Biochemist: A proline near the start of a helix stands out in this site on the target, a bacterial DUF1330 domain-containing protein. The binder is a helical minibinder of 81 residues.

The target sequence is MAAYAIGRLQMRDPSWLAEYGPKTAALVEKHGGKYVVRGGAMERLEGEGDLPSVVVVLEFPSMEQAKAWYNDPEYEPMIKLRQGGSDLDLVLVEGL

The starting binder is QSADALFATYIMIDELREYIPAYENGDLGKLKFKMNDKTLDILIKAISESIKDMEKLGDKERAKEGKEAVKRAKEIKKEKQ

A model of the two together, with the target as the first chain:
């Protein structure tokens, strides 16, 4: 079934977004994925601490395709670029 | 560019729109992110290059926000020189 990559991102420096955005969107599409949440408004319902700067949810047709995306050698430079300007908590979850 | 490709540009518009009032109010220390001149140049260029794509996708409000943010950011850069 579908797989979901769920990211909670804290921005330290927004400059990396200019290169990261188009290149990562192309890689997500390459592996059959799409953005289903990309920085929409958020509200805390419970819990503590600051909300993330951005929440992203990607949908892939399978866990295999999601892992292929994340492990794509073309994504590695974009991972490094993103990590240089943000802190990301990213999990991959199988859907129903 | 597709709507997914523009995702990062929309975030950059939001970051710039947070920066501008912080600069104007002397509150830059309250920002959780850095916005030096190099970063500002990068955001201005990227947002400017994406305005037409936003308009083609029907995102008139985001395109207007982007234009206004870029205009004010360019003025801020002149004020700092």
């Amino acid at each position: 079934m579908a797989a979901y990559a769920i990211g909670r991102l804290q921005m330290r420096d927004p400059s990396w977004l200019a290169e990261y955005g188009p290149k990562t969107a192309a890689l997500v599409e390459k592996h059959g994925g799409k953005y289903v949440v990309r920085g929409g408004a958020m509200e805390r319902l419970e819990g503590e601490g600051d909300l993330p700067s951005v929440v992203v949810v990607l949908e892939f047709p399978s866990m295999e395709q999601a892992k292929a995306w994340y492990n794509d050698p073309e994504y590695e430079p974009m991972i490094k670029l993103r990590q240089g300007g943000s802190d990301l908590d990213l999990v991959l979850v199988e859907g129903l | 560019q597709s709507a997914d490709a523009l995702f990062a540009t929309y975030i950059m518009i939001d970051e710039l729109r947070e920066y501008i009032p912080a600069y104007e109010n002397g509150d830059l220390g309250k920002l959780k992110f850095k916005m030096n001149d190099k970063t500002l140049d990068i955001l201005i260029k990227a947002i400017s290059e994406s305005i037409k794509d936003m308009e083609k996708l029907g995102d008139k409000e985001r395109a207007k926000e982007g234009k206004e943010a870029v205009k004010r950011a360019k003025e801020i850069k002149k004020e700092k020189q």

Structural biologist: That is the target's Pro14, with Leu17 and Ala18 further along the helix and Tyr35 and Arg38 across the site. All the structures and binding changes here are predictions, not measurements. Each variant carries swaps in the binder and is compared with the parent, the best design so far.

Biochemist: Binder Met12 lies against the target's Leu17 and Ala18, and binder Lys32 forms a salt bridge with the target's Asp50. Does M12V+K32Q leave binding unchanged?

Structural biologist: No, predicted binding drops sharply, and no reliable complex emerges. Valine has less reach than methionine and glutamine lacks lysine's charge, so either could contribute.

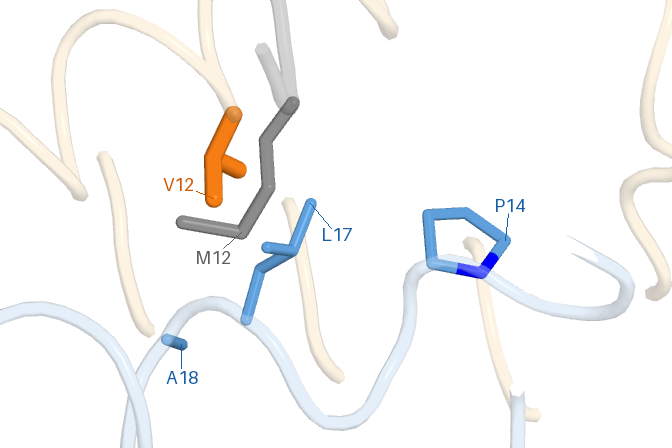
M12V near the target's Pro14, Leu17 and Ala18, with the old side chain gray, the new one orange and target residues blue. Throughout, dashed lines are the polar contacts of just the one model drawn; the text goes by what most predictions agree on, which may be fewer bonds.

Biochemist: Would E15S+K32L strengthen the grip? Binder Glu15 rests on the target's Pro14, and Lys32 has that salt bridge.

Structural biologist: No, the modelled grip is far weaker, with no dependable placement. Serine may cover the proline poorly, and leucine cannot pair with an aspartate, but the two effects are inseparable here.

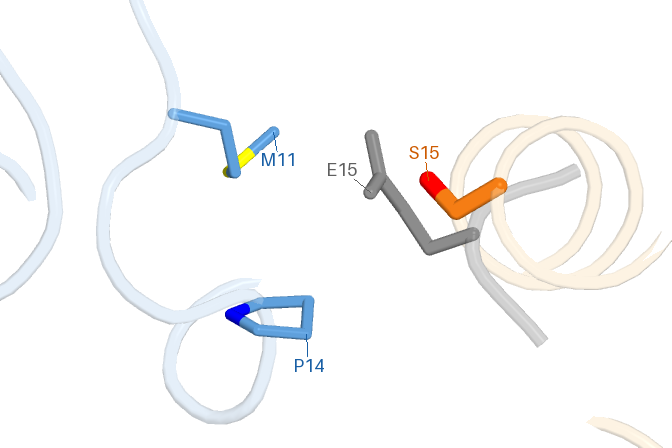
E15S, overlaid on the parent's pose, with the target's Met11 and Pro14.

Biochemist: Binder Ala3 hydrogen-bonds through its backbone to the target's Arg38, while Met12 touches Leu17 and Ala18. Could A3L+M12F boost binding?

Structural biologist: No, it is predicted to reduce binding greatly, and the binder's position becomes uncertain. Both swaps add bulk, and a rigid ring may not fit where a flexible methionine does.

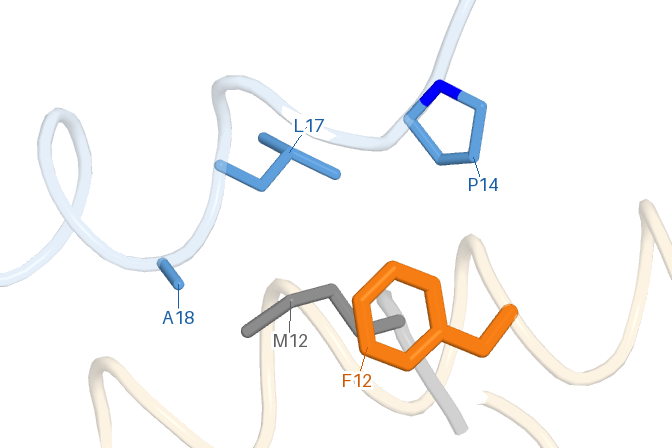
M12F beside the target's Pro14, Leu17 and Ala18.

Biochemist: Binder Ala5 only grazes the target's Gly21, Pro22 and Ala25, and binder Tyr10 just brushes the target's Arg38. What does A5L+Y10L do to the strength of the complex?

Structural biologist: It weakens it severely in the prediction, leaving no trustworthy arrangement. Such light contacts don't explain that. Leucine might crowd the target helix, or the swaps might disturb the binder's own packing.

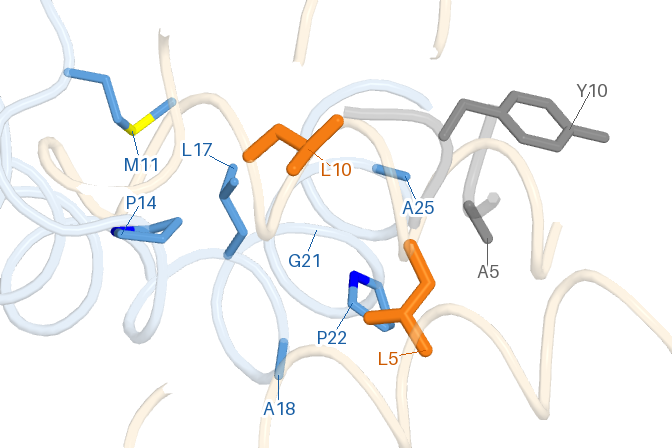
A5L+Y10L, overlaid on the parent's pose, with target residues including Gly21, Pro22 and Ala25.

Biochemist: Leu43, in the binder's second helix, sits on the target's Pro14. Is the L43F variant predicted to bind more strongly?

Structural biologist: No, it appears comparable in the model, so the parent stays. Phe43 still covers Pro14, and binder Asp4 gains a hydrogen bond to the backbone of the target's Tyr35. However, binder Glu15 and Met35 leave Pro14, and Ile42 leaves the target's Ser15. The ring seems to fit at its neighbours' expense.

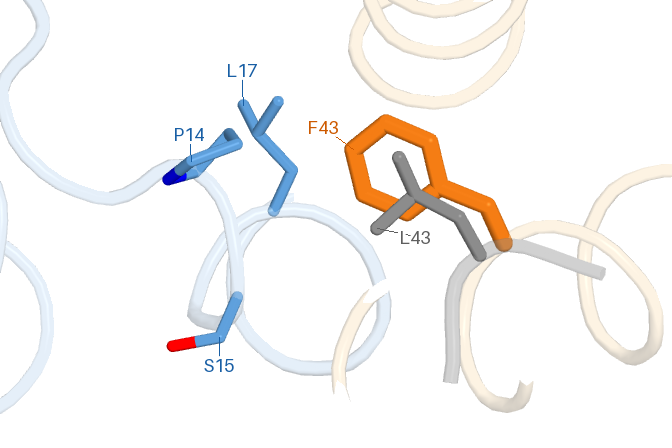
L43F with the target's Pro14, Ser15 and Leu17.

Biochemist: Tell me whether L43D, replacing that same leucine on Pro14, gains or loses affinity.

Structural biologist: It loses a great deal of predicted affinity and finds no convincing pose. This lone swap suggests that a short, charged side chain is a poor partner for the proline's nonpolar ring, since burying a carboxylate means stripping away its water.

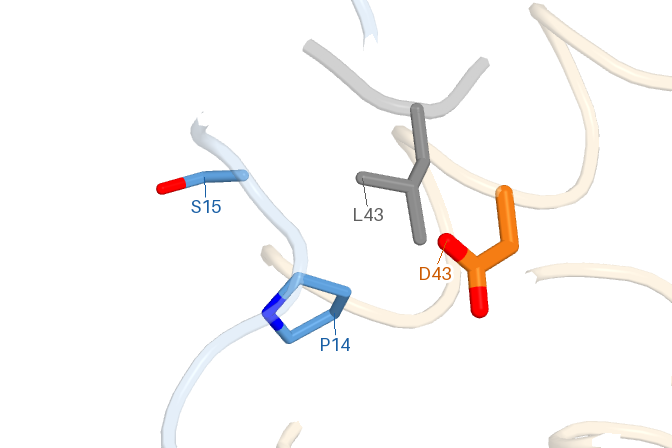
L43D next to the target's Pro14 and Ser15.

Biochemist: Does K32L+L43I leave binding unchanged? It replaces the lysine paired with the target's Asp50 and the leucine on its Pro14.

Structural biologist: No, computed binding falls steeply, and the docking is unreliable. Isoleucine stays nonpolar but branches nearer the backbone, which may suit this helix less well. K32L also appears in an earlier large loss, though neither variant isolates it.

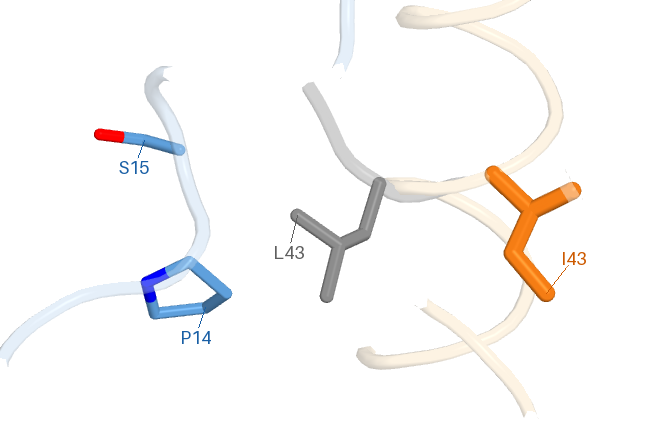
L43I with the target's Pro14 and Ser15.

Biochemist: Binder Asp4 touches the target's Tyr35 and forms a salt bridge with its Arg38. Binder Lys34 shares a backbone hydrogen bond with the target's Arg12. Would D4E+K34F strengthen the grip?

Structural biologist: No, the predicted grip weakens. Glu4 lies against the target's Lys34 and Tyr35 without the salt bridge, while Phe34 keeps the backbone bond, which needs no particular side chain. Glutamate may be too long here, or the phenylalanine may carry a cost of its own.

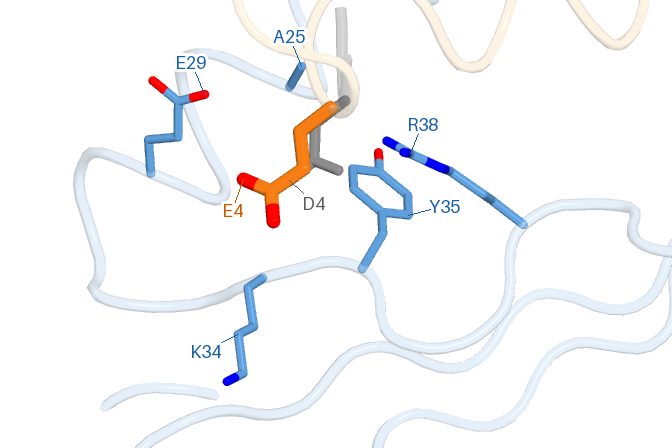
D4E among the target's Ala25, Glu29, Lys34, Tyr35 and Arg38.

Biochemist: Could A5Y+A46M boost binding? Binder Ala5 skims the target helix around Pro22, and binder Ala46 meets the target's Ala18.

Structural biologist: No, it is expected to cut binding drastically, with no credible complex to inspect. Both alanines face the same target helix, and larger side chains may hold the binder away from it.

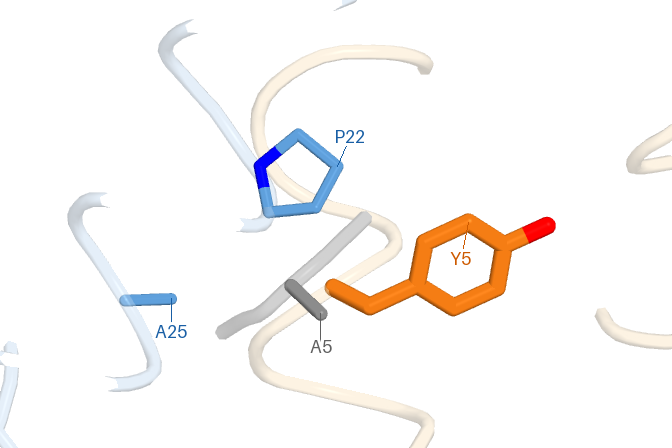
A5Y near the target's Pro22 and Ala25.

Biochemist: What does D4K+L43A do to the complex? Asp4 contacts the target's Tyr35 and Arg38, and Leu43 its Pro14.

Structural biologist: It is predicted to weaken it greatly, and the pose is unresolved. Lysine could repel Arg38, while alanine would leave much of Pro14 uncovered. Either might be enough.

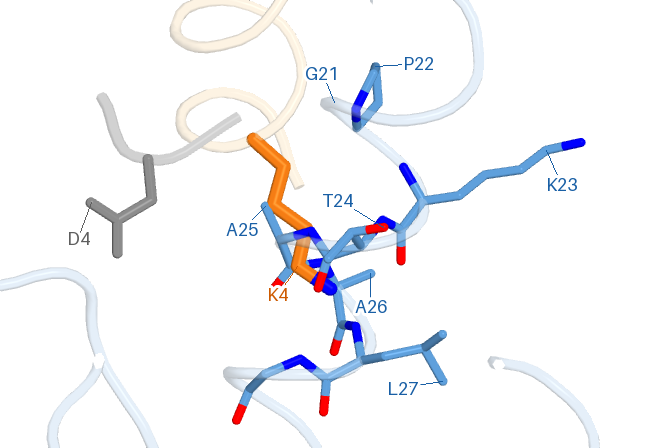
D4K, overlaid on the parent's pose, with the target's helix from Gly21 to Val28.

Biochemist: Ala3 has its backbone bond to the target's Arg38, and Lys32 its bridge to Asp50. Is A3E+K32H predicted to bind more strongly?

Structural biologist: No, its computed binding appears comparable, and it is not carried forward. Glu3 keeps the backbone bond and adds a salt bridge to Arg38. His32 trades Asp50 for a hydrogen bond to the target's Ser53, and Asp4 bonds to the backbone of Tyr35. The lysine's bridge seems replaceable, at least when other polar contacts appear.

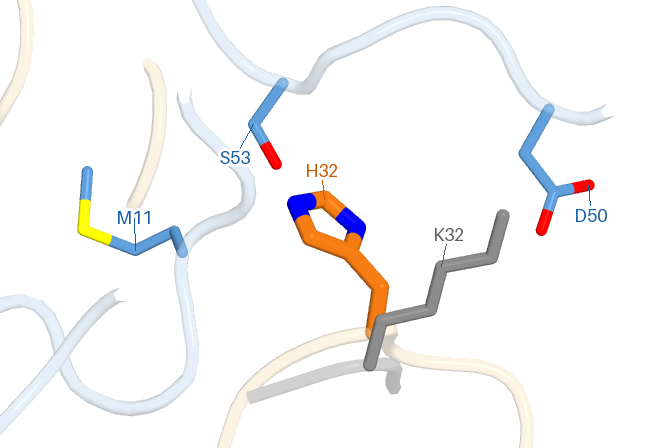
K32H with the target's Met11, Asp50 and Ser53.

Biochemist: Binder Ile42 leans on the target's Ser15. Tell me whether I42Y gains or loses affinity.

Structural biologist: It loses heavily in the prediction, and the binder has no clear resting place. Tyrosine is probably too large for the space against Ser15.

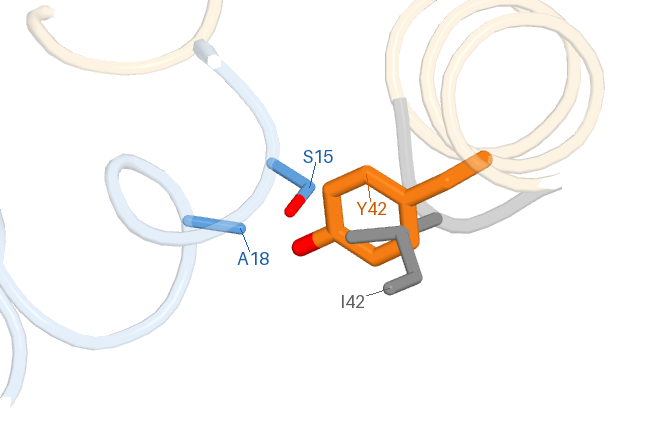
I42Y beside the target's Ser15 and Ala18.

Biochemist: Does M12A alone leave binding unchanged? That is the methionine on the target's Leu17 and Ala18.

Structural biologist: No, modelled binding goes far down, without a reliable pose. This isolates position 12, where alanine presumably cannot reach the nonpolar patch. The paired valine and phenylalanine variants also fit a preference for a long, flexible side chain.

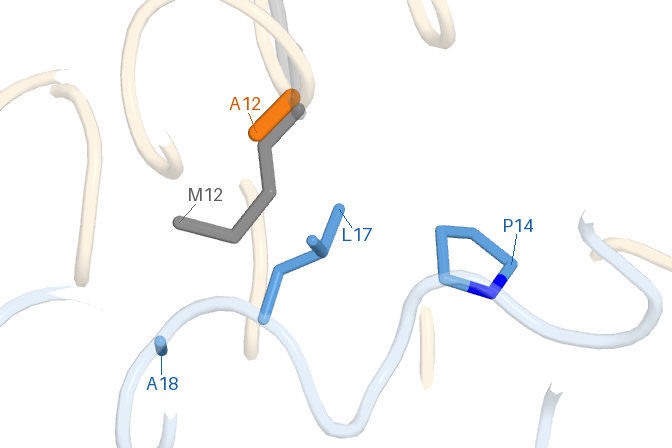
M12A with the target's Pro14, Leu17 and Ala18.

Biochemist: Would D4N+E15F strengthen the grip? Asp4 sits by the target's Tyr35 and Arg38, and Glu15 on its Pro14.

Structural biologist: Yes, predicted binding strengthens, and this becomes the parent. Asn4 keeps Tyr35 but exchanges the Arg38 bridge for a hydrogen bond to the target's Glu29, which binder Ser2 now bonds as well. Phe15 spreads over the target's Met11, Pro14 and Val54, while binder Phe33 slips off Pro14. An amide can donate a hydrogen bond to a glutamate that aspartate would repel, and a ring suits that nonpolar patch. Both are plausible gains, so neither swap gets sole credit.

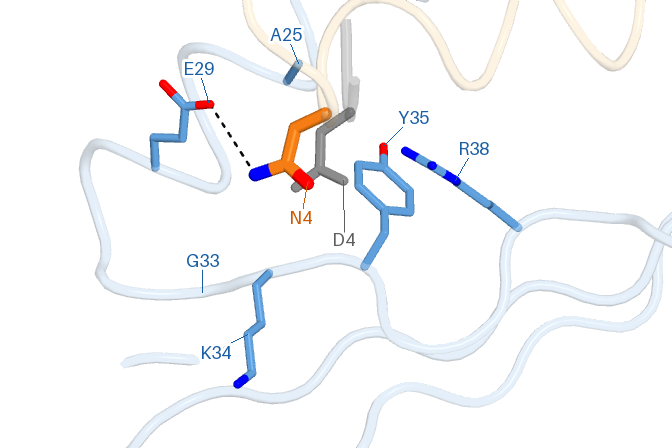
D4N among the target's Ala25, Glu29, Gly33, Lys34, Tyr35 and Arg38.

Biochemist: In this new parent, Ile42 still touches the target's Ser15. Could I42V boost binding?

Structural biologist: No, binding is expected to stay level, and the parent keeps isoleucine. Val42 also reaches Ser15. Together with the tyrosine result, that suggests a compact nonpolar side chain is enough.

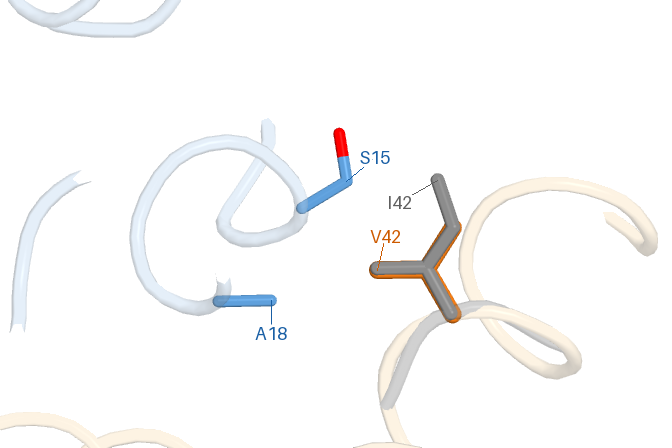
I42V next to the target's Ser15 and Ala18.

Biochemist: Binder Phe7 nestles against the target's Tyr20, Gly21, Tyr35 and Arg38, and Leu43 covers its Pro14. What does F7N+L43R do to the complex?

Structural biologist: It weakens it markedly in the model, with no dependable docking. Asparagine gives up a broad aromatic surface, and arginine brings charge to the proline. Both probably cost nonpolar packing, in unknown shares.

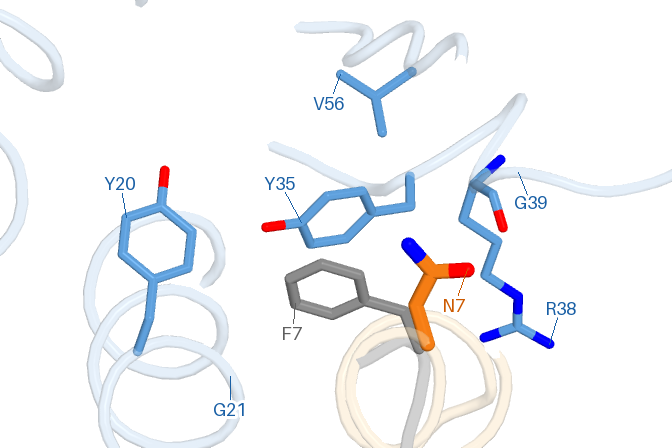
F7N, overlaid on the parent's pose, with target residues including Tyr20, Gly21, Tyr35 and Arg38.

Biochemist: Arg62, in the binder's third helix, makes no consistent contact with the target. Is R62S predicted to bind more strongly?

Structural biologist: Yes, its predicted binding is stronger, and it joins D4N+E15F in the parent. Ser62 hydrogen-bonds to the target's Arg38. Binder Asn4 also settles against the target's Glu29 and Lys34 and bonds to the backbone of its Gly33. Replacing a long, positive side chain with a small hydroxyl may ease repulsion from Arg38 and let the binder sit closer.

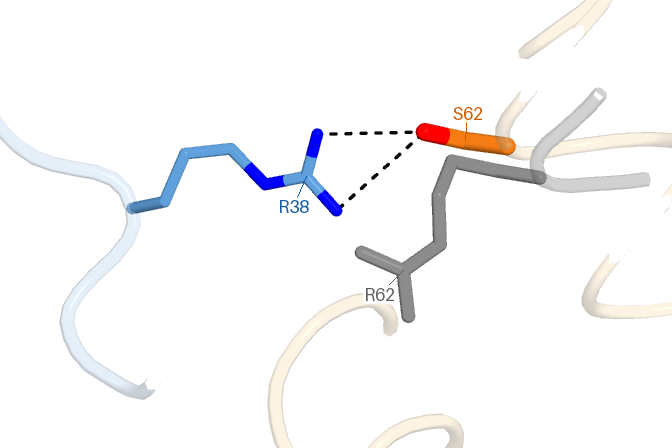
R62S with the target's Arg38.

Biochemist: Binder Ile11 fits against the target's Leu17, Gly39 and Val54, and Ala46 against its Ala18. Tell me whether I11F+A46E gains or loses affinity.

Structural biologist: It loses a lot of predicted affinity. Phe11 keeps those partners and adds the target's Arg38 and Val56, Glu46 stays on Ala18, and Phe15 picks up Leu17, Ser53 and Val54. But binder Asn4, Phe7 and Ile42 lose the target's Ala25, Gly39 and Ser15, respectively. The added contacts don't explain the drop. The ring may wedge the interface out of register, or the glutamate may be poorly hydrated against Ala18.

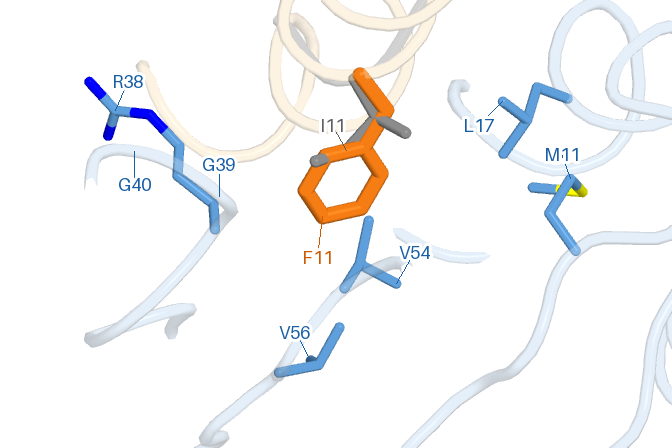
I11F with target residues including Leu17, Arg38, Gly39, Val54 and Val56.

Biochemist: In the current parent, the loop residue Phe33 again touches the target's Pro14. Does F33E leave binding unchanged?

Structural biologist: No, computed binding goes down. Glu33 finds no lasting partner. Binder Lys34 now rests against the target's Arg12 but loses their backbone bond, and binder Thr39 loses a hydrogen bond to the target's Asp13. The phenylalanine probably both covers the proline and holds the loop in place.

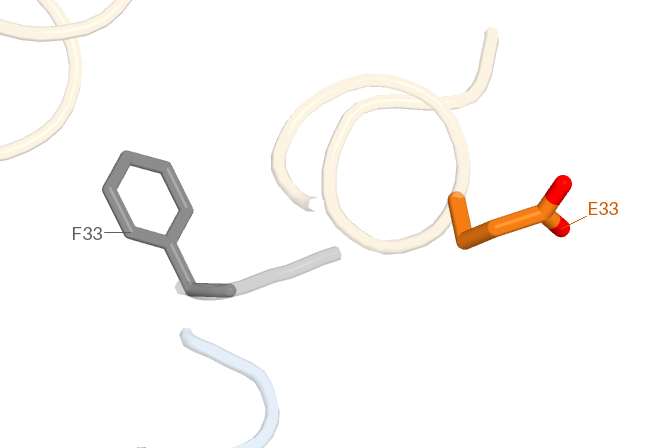
F33E, with the parent overlaid on the new pose and no target residue near enough to draw.

Biochemist: Which design comes out best overall?

Structural biologist: The one carrying D4N+E15F+R62S. It is predicted to bind far better than the starting design, with a confidently modelled interface.

Its sequence is QSANALFATYIMIDFLREYIPAYENGDLGKLKFKMNDKTLDILIKAISESIKDMEKLGDKESAKEGKEAVKRAKEIKKEKQ

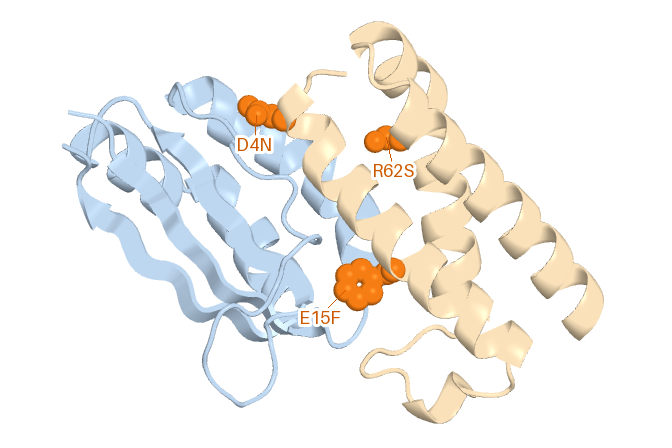
The final complex, with the target pale blue, the binder pale orange and side chains that differ from the start as orange spheres.

Biochemist: So what does this target want from a binder?

Structural biologist: The predictions favor close nonpolar packing around the target's Pro14, Leu17 and Ala18. On the binder, that means phenylalanine at 33, a sizeable nonpolar residue such as leucine or phenylalanine at 43, a long methionine at 12, and isoleucine or valine at 42. Phe15, Phe7 and Ile11 extend that surface, although none is tested alone.

They also favor small, neutral hydrogen-bonding groups at the polar edge: Ser62 for the target's Arg38 and, on the evidence of a paired swap, Asn4 for the region from Glu29 to Tyr35. In the binder's loop, the backbone at 34 bonds to the target's Arg12, and position 32 seems best kept able to reach Asp50 or Ser53.

The predictions argue most clearly against an acid at binder positions 33 or 43, a large ring at 42, trimming 12 to alanine, and arginine at 62. Paired swaps add a caution against extra bulk at 5, 11 and 46, where a larger side chain may spoil the fit even when it touches more of the target.